Nanobody designs against a streptococcal DUF2187 domain-containing protein

Target, the DUF2187 domain-containing protein from Streptococcus: MNLTIKAGDYVKVLRNGEFHNIVQVKRIYGSVIETTHGIYNADTLASRINKTCIISGVVTWEDFHG

Starting nanobody (both chains numbered sequentially): QVQLVESGGGMVQPGGSLRLSCAASGFTLRPLGSSWVRRAPGKGPEWVSTISYSGGDIYYADSVKGRFTISRDNAKNTLYLQMNSLKPEDTALYYCARYEYDEEEATVHIYWGQGTQVTVSS

The two are predicted to dock like this:
């Protein structure tokens, strides 16, 4: 199953593996994902400031009851 | 074209070990990191571990720290998960995920395999 993350998308963030919040991607350039609520490293999908916060690629596809 | 194939799952007793592999092929974009995610019966997906492309940044879920080790071999385009001290709670279908960056589209691509089953029971 293939998924993309691009500007305008809403993505689910997990904290310590549990749902934390939903943020909107503002822009992506290189390994930087800027969102409405934090900056994430595309290489790890982890927040730059709080490494326990991770954008979930698996949960993103689950959110659509796929 | 692009393909991720997980392997190495099986049935083990509590306290046992398994090593999962995820072989990638057909990928042409700028490589990024990779993750292991698992889904236990009746539960939603649970993130397990993430490794950066270089291997310099590694993260684990609290539930697996000290027991699991993620690694990668970029020459073989393969991701690994060494699982030690396995518990019944680790029973799940384990998926690898691979990230790539499409510079032209400014888009992160996330690919998933079909998963490999790990069953821990006495």
């Amino acid at each position: 199953m293939n998924l993309t993350i691009k500007a305008g998308d809403y993505v689910k963030v997990l904290r310590n593996g549990e749902f934390h919040n939903i943020v909107q991607v503002k822009r992506i350039y290189g390994s930087v994902i800027e969102t409405t609520h934090g900056i994430y490293n595309a290489d790890t999908l982890a927040s730059r400031i709080n490494k326990t916060c991770i954008i979930s690629g698996v949960v993103t596809w689950e959110d659509f009851h796929g | 074209q692009v393909q991720l194939v997980e392997s190495g799952g099986g049935m083990v007793q509590p306290g046992g070990s398994l090593r999962l592999s995820c072989a990638a092929s057909g990928f042409t974009l700028r490589p990024l990191g990779s993750s292991w995610v698992r889904r236990a019966p009746g539960k939603g997906p649970e993130w397990v571990s993430t490794i950066s492309y270089s291997g310099g940044d590694i993260y684990y879920a609290d539930s697996v720290k000290g027991r699991f080790t993620i690694s990668r071999d970029n020459a073989k385009n393969t991701l690994y998960l060494q699982m030690n001290s396995l518990k019944p709670e680790d029973t799940a279908l384990y998926y690898c995920a691979r990230y790539e960056y499409d510079e032209e589209e400014a888009t992160v691509h996330i690919y998933w395999g079909q998963g490999t089953q790990v069953t821990v029971s006495s």

All structures and binding outcomes came from computed models of the complex, not from measurements.

Design 1. The nanobody received glycine in place of both Leu32 and Tyr53, leucine in place of Ala106 and threonine in place of His109. Leu32 had rested against target Ala42 and Asp43, the Tyr53 backbone had hydrogen-bonded to Asp43, Ala106 had grazed the target, and His109 had touched its Thr4. Per the model, these edits probably lowered affinity. No reliable bound structure emerged, and no single edit could be blamed.

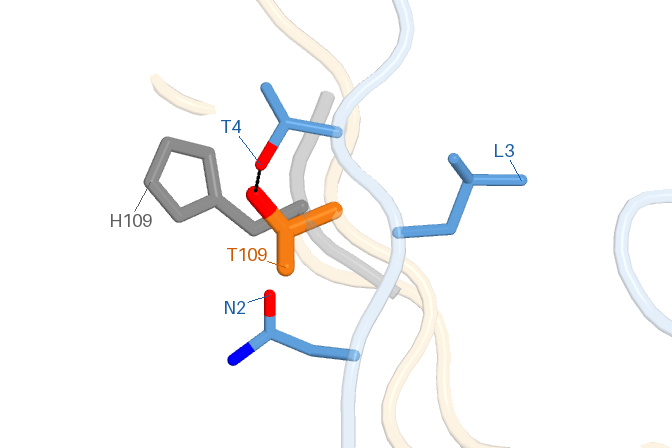
Threonine in place of His109 near target Asn2, Leu3 and Thr4, with the old side chain gray, the new one orange and target residues blue. Dashes in these pictures mark polar contacts in a single prediction; some don't hold up in repeat predictions, and the text doesn't count them.

Design 2. The edits were arginine in place of Leu32, leucine in place of Thr50, tyrosine in place of Ser52 and threonine in place of Tyr101. The first three had lain along target Ala42 to Thr44, while Tyr101 had contacted target Ile28 and Gly30. The predicted effect on binding was strongly detrimental. The nanobody's placement became uncertain, perhaps through crowding near target Asp43 or loss of the Tyr101 ring.

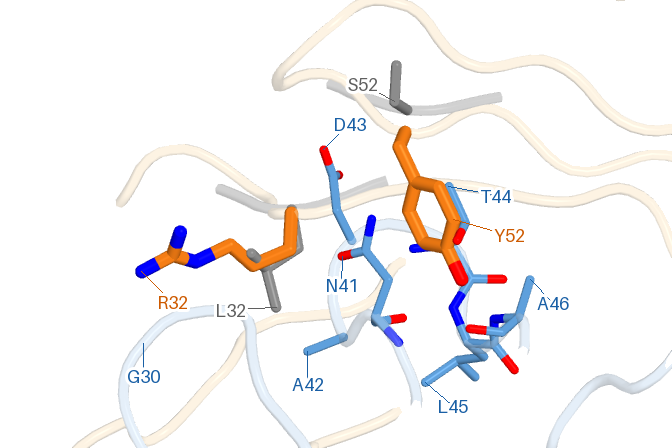
Tyrosine in place of Ser52 and arginine in place of Leu32, laid onto the earlier pose beside target Ala42, Asp43 and Thr44.

Design 3. Arginine went in place of Val108, a CDR3 residue that had paired backbones with target Ile5 and leaned on Ile28. Against the starting nanobody, still the best design so far, the variant was predicted to bind far more weakly. It had no dependable pose; a long, charged side chain probably suited this hydrophobic patch poorly.

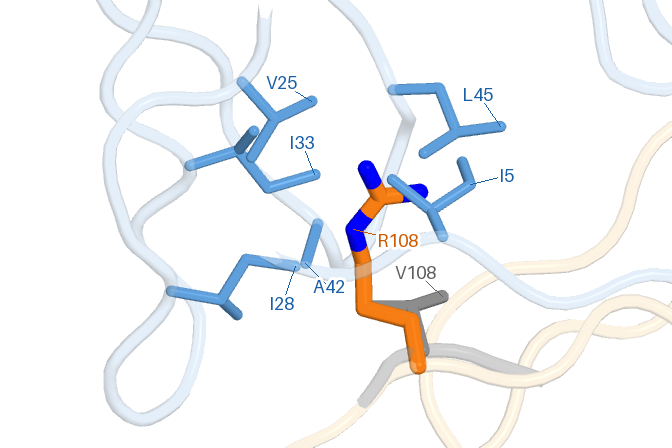
Arginine in place of Val108, laid onto the earlier pose among target Ile5, Ile28, Ile33 and Leu45.

Design 4. This design put histidine in place of Leu32, proline in place of Tyr99, valine in place of Ala106 and leucine in place of Val108. On the target, Leu32 had touched Ala42 and Asp43, Tyr99 had met Leu45, and Val108 had engaged Ile5 and Ile28, which Ala106 only brushed. The model indicated that affinity probably fell sharply. The complex was poorly defined. Proline may have distorted CDR3, or leucine overfilled the valine's space, but neither was tested alone.

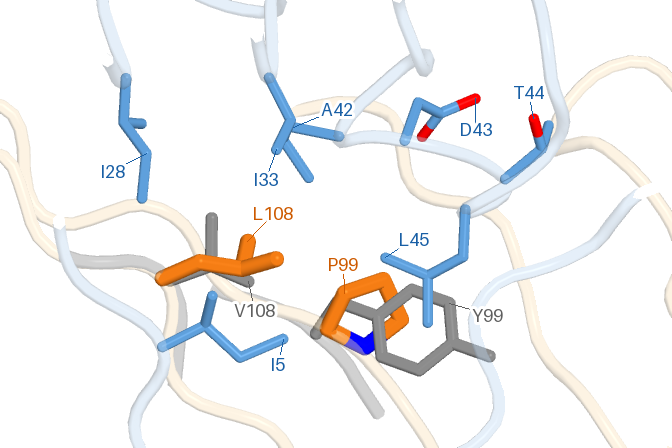
Leucine in place of Val108 and proline in place of Tyr99, with target Ile5, Ile28 and Leu45.

Design 5. The only edit was threonine in place of His109, which had lain against target Thr4. Its computed effect on binding was favorable, and this became the best design so far. Thr109 hydrogen-bonded to target Thr4 and touched Asn2. Nanobody Tyr99 and Trp112 gained contacts with target Thr44 and Asn2, respectively, while Ile110 lost target Ile5. Threonine favors extended strands, which probably suited a stretch of CDR3 paired with the target's first strand.

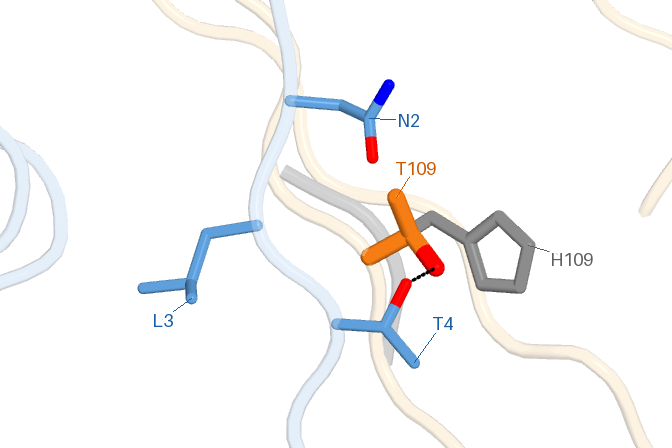
Threonine in place of His109, beside target Asn2, Leu3 and Thr4.

Design 6. Glycine went in place of Tyr53 in CDR2, whose backbone had hydrogen-bonded to target Asp43. Compared with design 5, the variant was expected to bind far more weakly. It could not be placed with confidence. Glycine can make the same backbone bond, so that contact did not explain the loss.

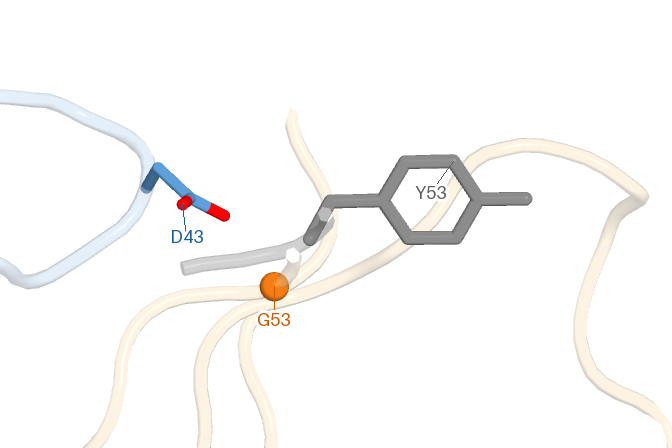
Glycine in place of Tyr53, next to target Asp43.

Design 7. The edits were serine in place of Leu32, glycine in place of both Tyr53 and Ala106, and methionine in place of Tyr99. Leu32 had touched target Ala42 and Asp43, Tyr53 had bonded to Asp43, Tyr99 had covered Asp43 to Leu45, and Ala106 had skimmed Ile5 and Ile28. Per the model, the combination probably boosted affinity, and all four edits were carried forward. Met99 and Gly53 preserved the old contacts, whereas Ser32 and Gly106 touched the target only lightly. Nanobody Trp47, Tyr59 and Asp62 picked up target Gly17, Ala46 and Asn16, respectively, although some contacts went, including the backbone pairing of nanobody Gly33 with Asp43. Smaller side chains may have let the nanobody settle differently, and the effect of Gly53 evidently depended on the accompanying edits.

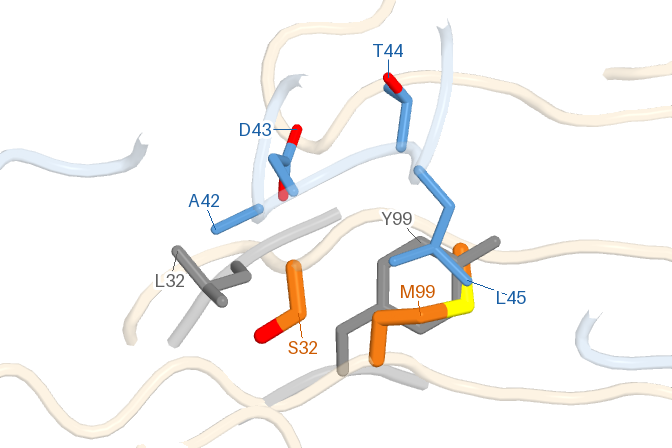
Methionine in place of Tyr99 and serine in place of Leu32, along target Ala42 to Leu45.

Design 8. Phenylalanine went in place of Ser52, a CDR2 residue that had just reached target Asp43 and Thr44. The modelled effect on binding was severely detrimental. No convincing pose remained, suggesting too little room for a ring.

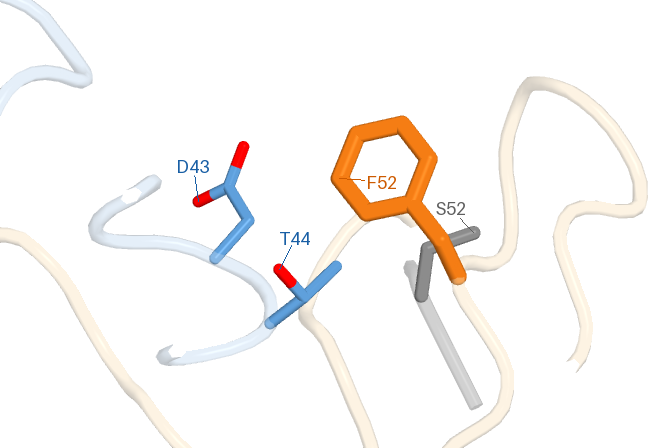
Phenylalanine in place of Ser52, near target Asp43 and Thr44.

Design 9. The edit was glutamine in place of Thr109, which had touched target Asn2 and hydrogen-bonded to Thr4. The variant was predicted to bind more weakly than design 7, the best design so far. Gln109 still bonded to Thr4 but lost Asn2, while nanobody Ile110 regained target Ile5. Threonine's advantage therefore probably involved its branched shape as well as hydrogen bonding.

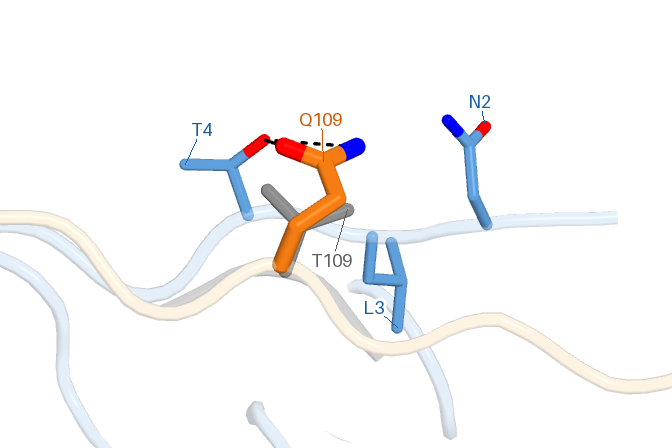
Glutamine in place of Thr109, beside target Asn2, Leu3 and Thr4.

Design 10. Lysine went in place of Tyr101 in CDR3, which had nestled against target Ile28, Ser31 and Ala42 and hydrogen-bonded to the backbone of Gly30 and Ser31. According to the model, this probably lowered affinity greatly. The bound arrangement became uncertain, presumably because a flexible, charged chain could not replace both a flat ring and its hydroxyl.

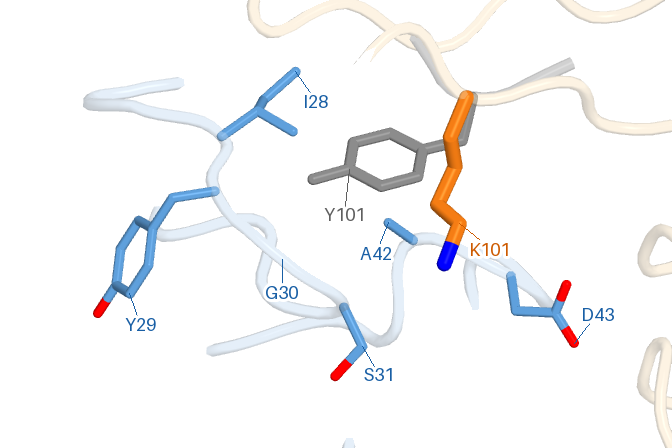
Lysine in place of Tyr101, with target Ile28, Gly30, Ser31 and Ala42.

Design 11. Alanine returned in place of Gly106, a CDR3 residue in glancing contact with target Ile5, Lys6 and Ile28. The predicted effect on binding was about neutral, and glycine was kept. Alanine grazed the same residues, so a methyl group seemed to matter little here.

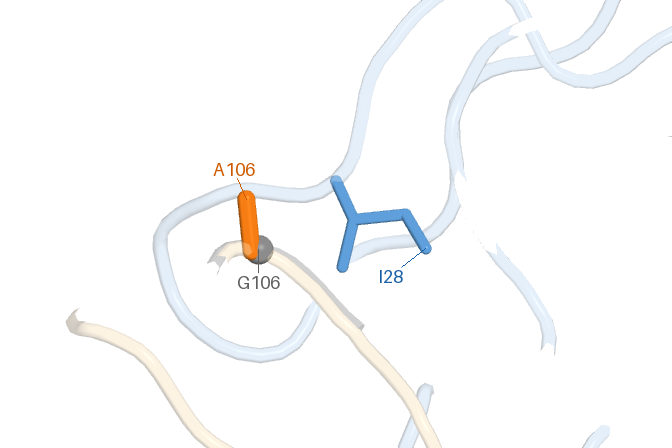
Alanine in place of Gly106, near target Ile28.

Design 12. CDR3 received threonine in place of Tyr101, aspartate in place of Thr107, glutamine in place of Thr109 and phenylalanine in place of Tyr111. Tyr101 had bonded to target Gly30 and Ser31, and the others had lined target Asn2 and Thr4. Versus the best design so far, computed binding was much weaker. No trustworthy structure resulted. Gln109 had already been unfavorable alone, and losing the Tyr101 ring plausibly added to the cost.

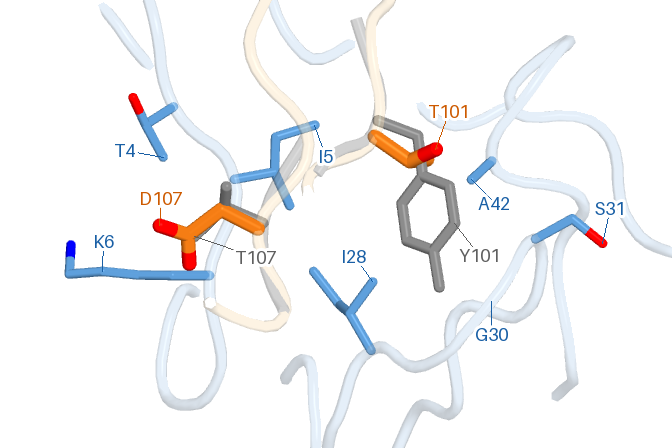
Threonine in place of Tyr101 and aspartate in place of Thr107, with target Thr4, Lys6, Ile28 and Gly30.

Design 13. Tryptophan went in place of Gly106, which had skirted target Ile5, Lys6 and Ile28. Per the model, affinity probably dropped steeply. Trp106 scarcely reached Ile28, and nanobody Tyr101 lost its hydrogen bond to target Ser31. The bulky ring may have disturbed the loop while adding almost no packing.

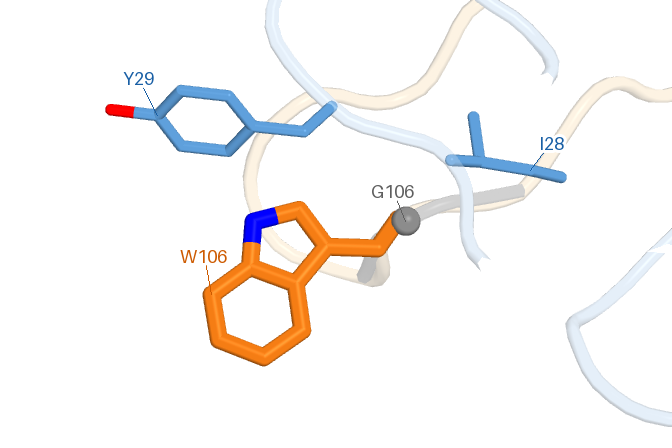
Tryptophan in place of Gly106, near target Ile28 and Tyr29.

Design 14. The edit was histidine in place of Ser52, which had lightly touched target Asp43 and Thr44. Its predicted effect on binding was strongly detrimental. His52 pressed against Asp43 and hydrogen-bonded to it, but the backbones of nanobody Gly33 and Gly53 lost their bonds to that residue, and Trp47 lost target Gly17. As with phenylalanine, size was the likely problem, with the new bond displacing existing ones.

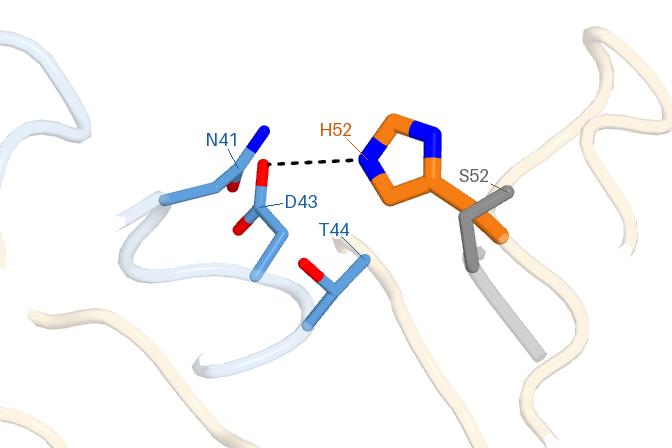
Histidine in place of Ser52, beside target Asn41, Asp43 and Thr44.

Design 15. Glycine went in place of Leu29, a CDR1 residue without lasting contact with the target. The variant was predicted to bind more tightly than design 7 and became the best design so far. Gly29 made no stable contact either, though nanobody Ile110 now touched target Gly57. The contacts did not readily explain the gain, which may have been indirect.

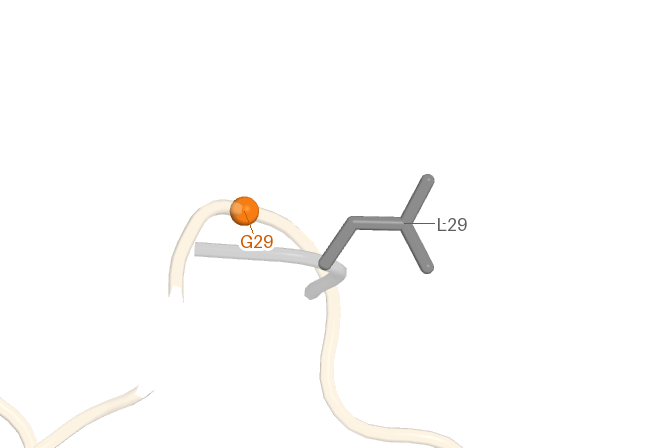
Glycine in place of Leu29, with no target residue close enough to draw.

Design 16. The edits were proline in place of Met99, alanine in place of Gly106, leucine in place of Val108 and glutamine in place of Thr109. On the target, Met99 had covered Asp43 to Leu45, Gly106 had made only faint contacts, Val108 had engaged Ile5, Ile28, Ile33 and Ala42, and Thr109 had met Asn2 and Thr4. The model indicated that affinity probably fell far below that of design 15. The pose was unresolved, as in design 4, which shared Pro99 and Leu108; either may have compounded the cost of Gln109.

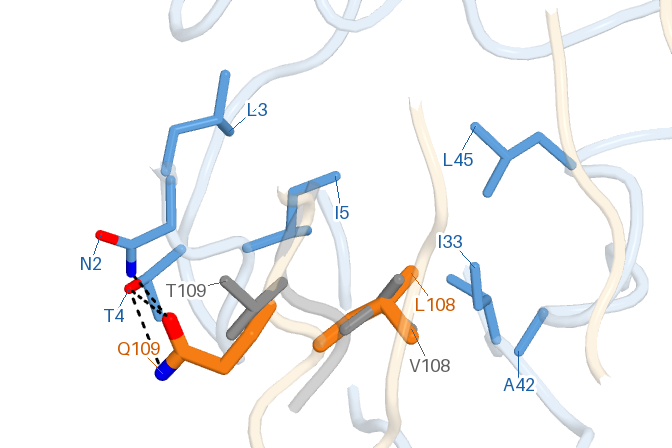
Leucine in place of Val108 and glutamine in place of Thr109, with target Asn2 to Ile5, Ile33 and Ala42.

Design 15 was the best overall, with predicted binding far better than at the start. It carried glycine in place of Leu29, Tyr53 and Ala106, serine in place of Leu32, methionine in place of Tyr99 and threonine in place of His109.

Final sequence: QVQLVESGGGMVQPGGSLRLSCAASGFTGRPSGSSWVRRAPGKGPEWVSTISGSGGDIYYADSVKGRFTISRDNAKNTLYLQMNSLKPEDTALYYCARMEYDEEEGTVTIYWGQGTQVTVSS

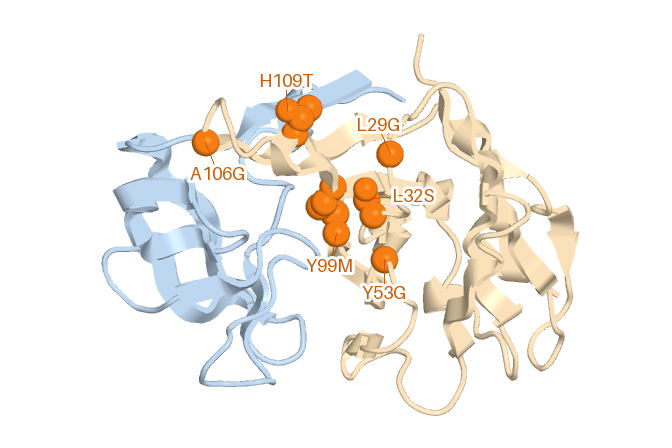
The final complex, with the target pale blue, the nanobody pale orange and side chains that differ from the start as orange spheres.

The predictions favored a binder whose CDR3 ran along the target's first strand, pairing the backbones of Val108, Ile110 and Trp112 with target Ile5, Leu3 and Met1. They preferred compact, hydrophobic valine at 108, threonine over histidine or glutamine at 109, and tyrosine at 101 to cover target Ile28 and bond to the adjoining loop. Around target Asp43, they favored a small residue at binder position 52, leaving room for backbone bonds from Gly33 and Gly53, with methionine or tyrosine packing at 99. Unedited framework residues, including Val37, Pro45 and Trp47, added hydrophobic contact with target Val58 and Ile54.

Glycine was favored at binder position 29, and glycine or alanine served at 106, but Gly53 was accepted only with accompanying edits. The predictions argued against rings at 52, tryptophan at 106, arginine at 108 and lysine at 101, and, on the weaker evidence of combined edits, against threonine at 101, proline at 99 and leucine at 108.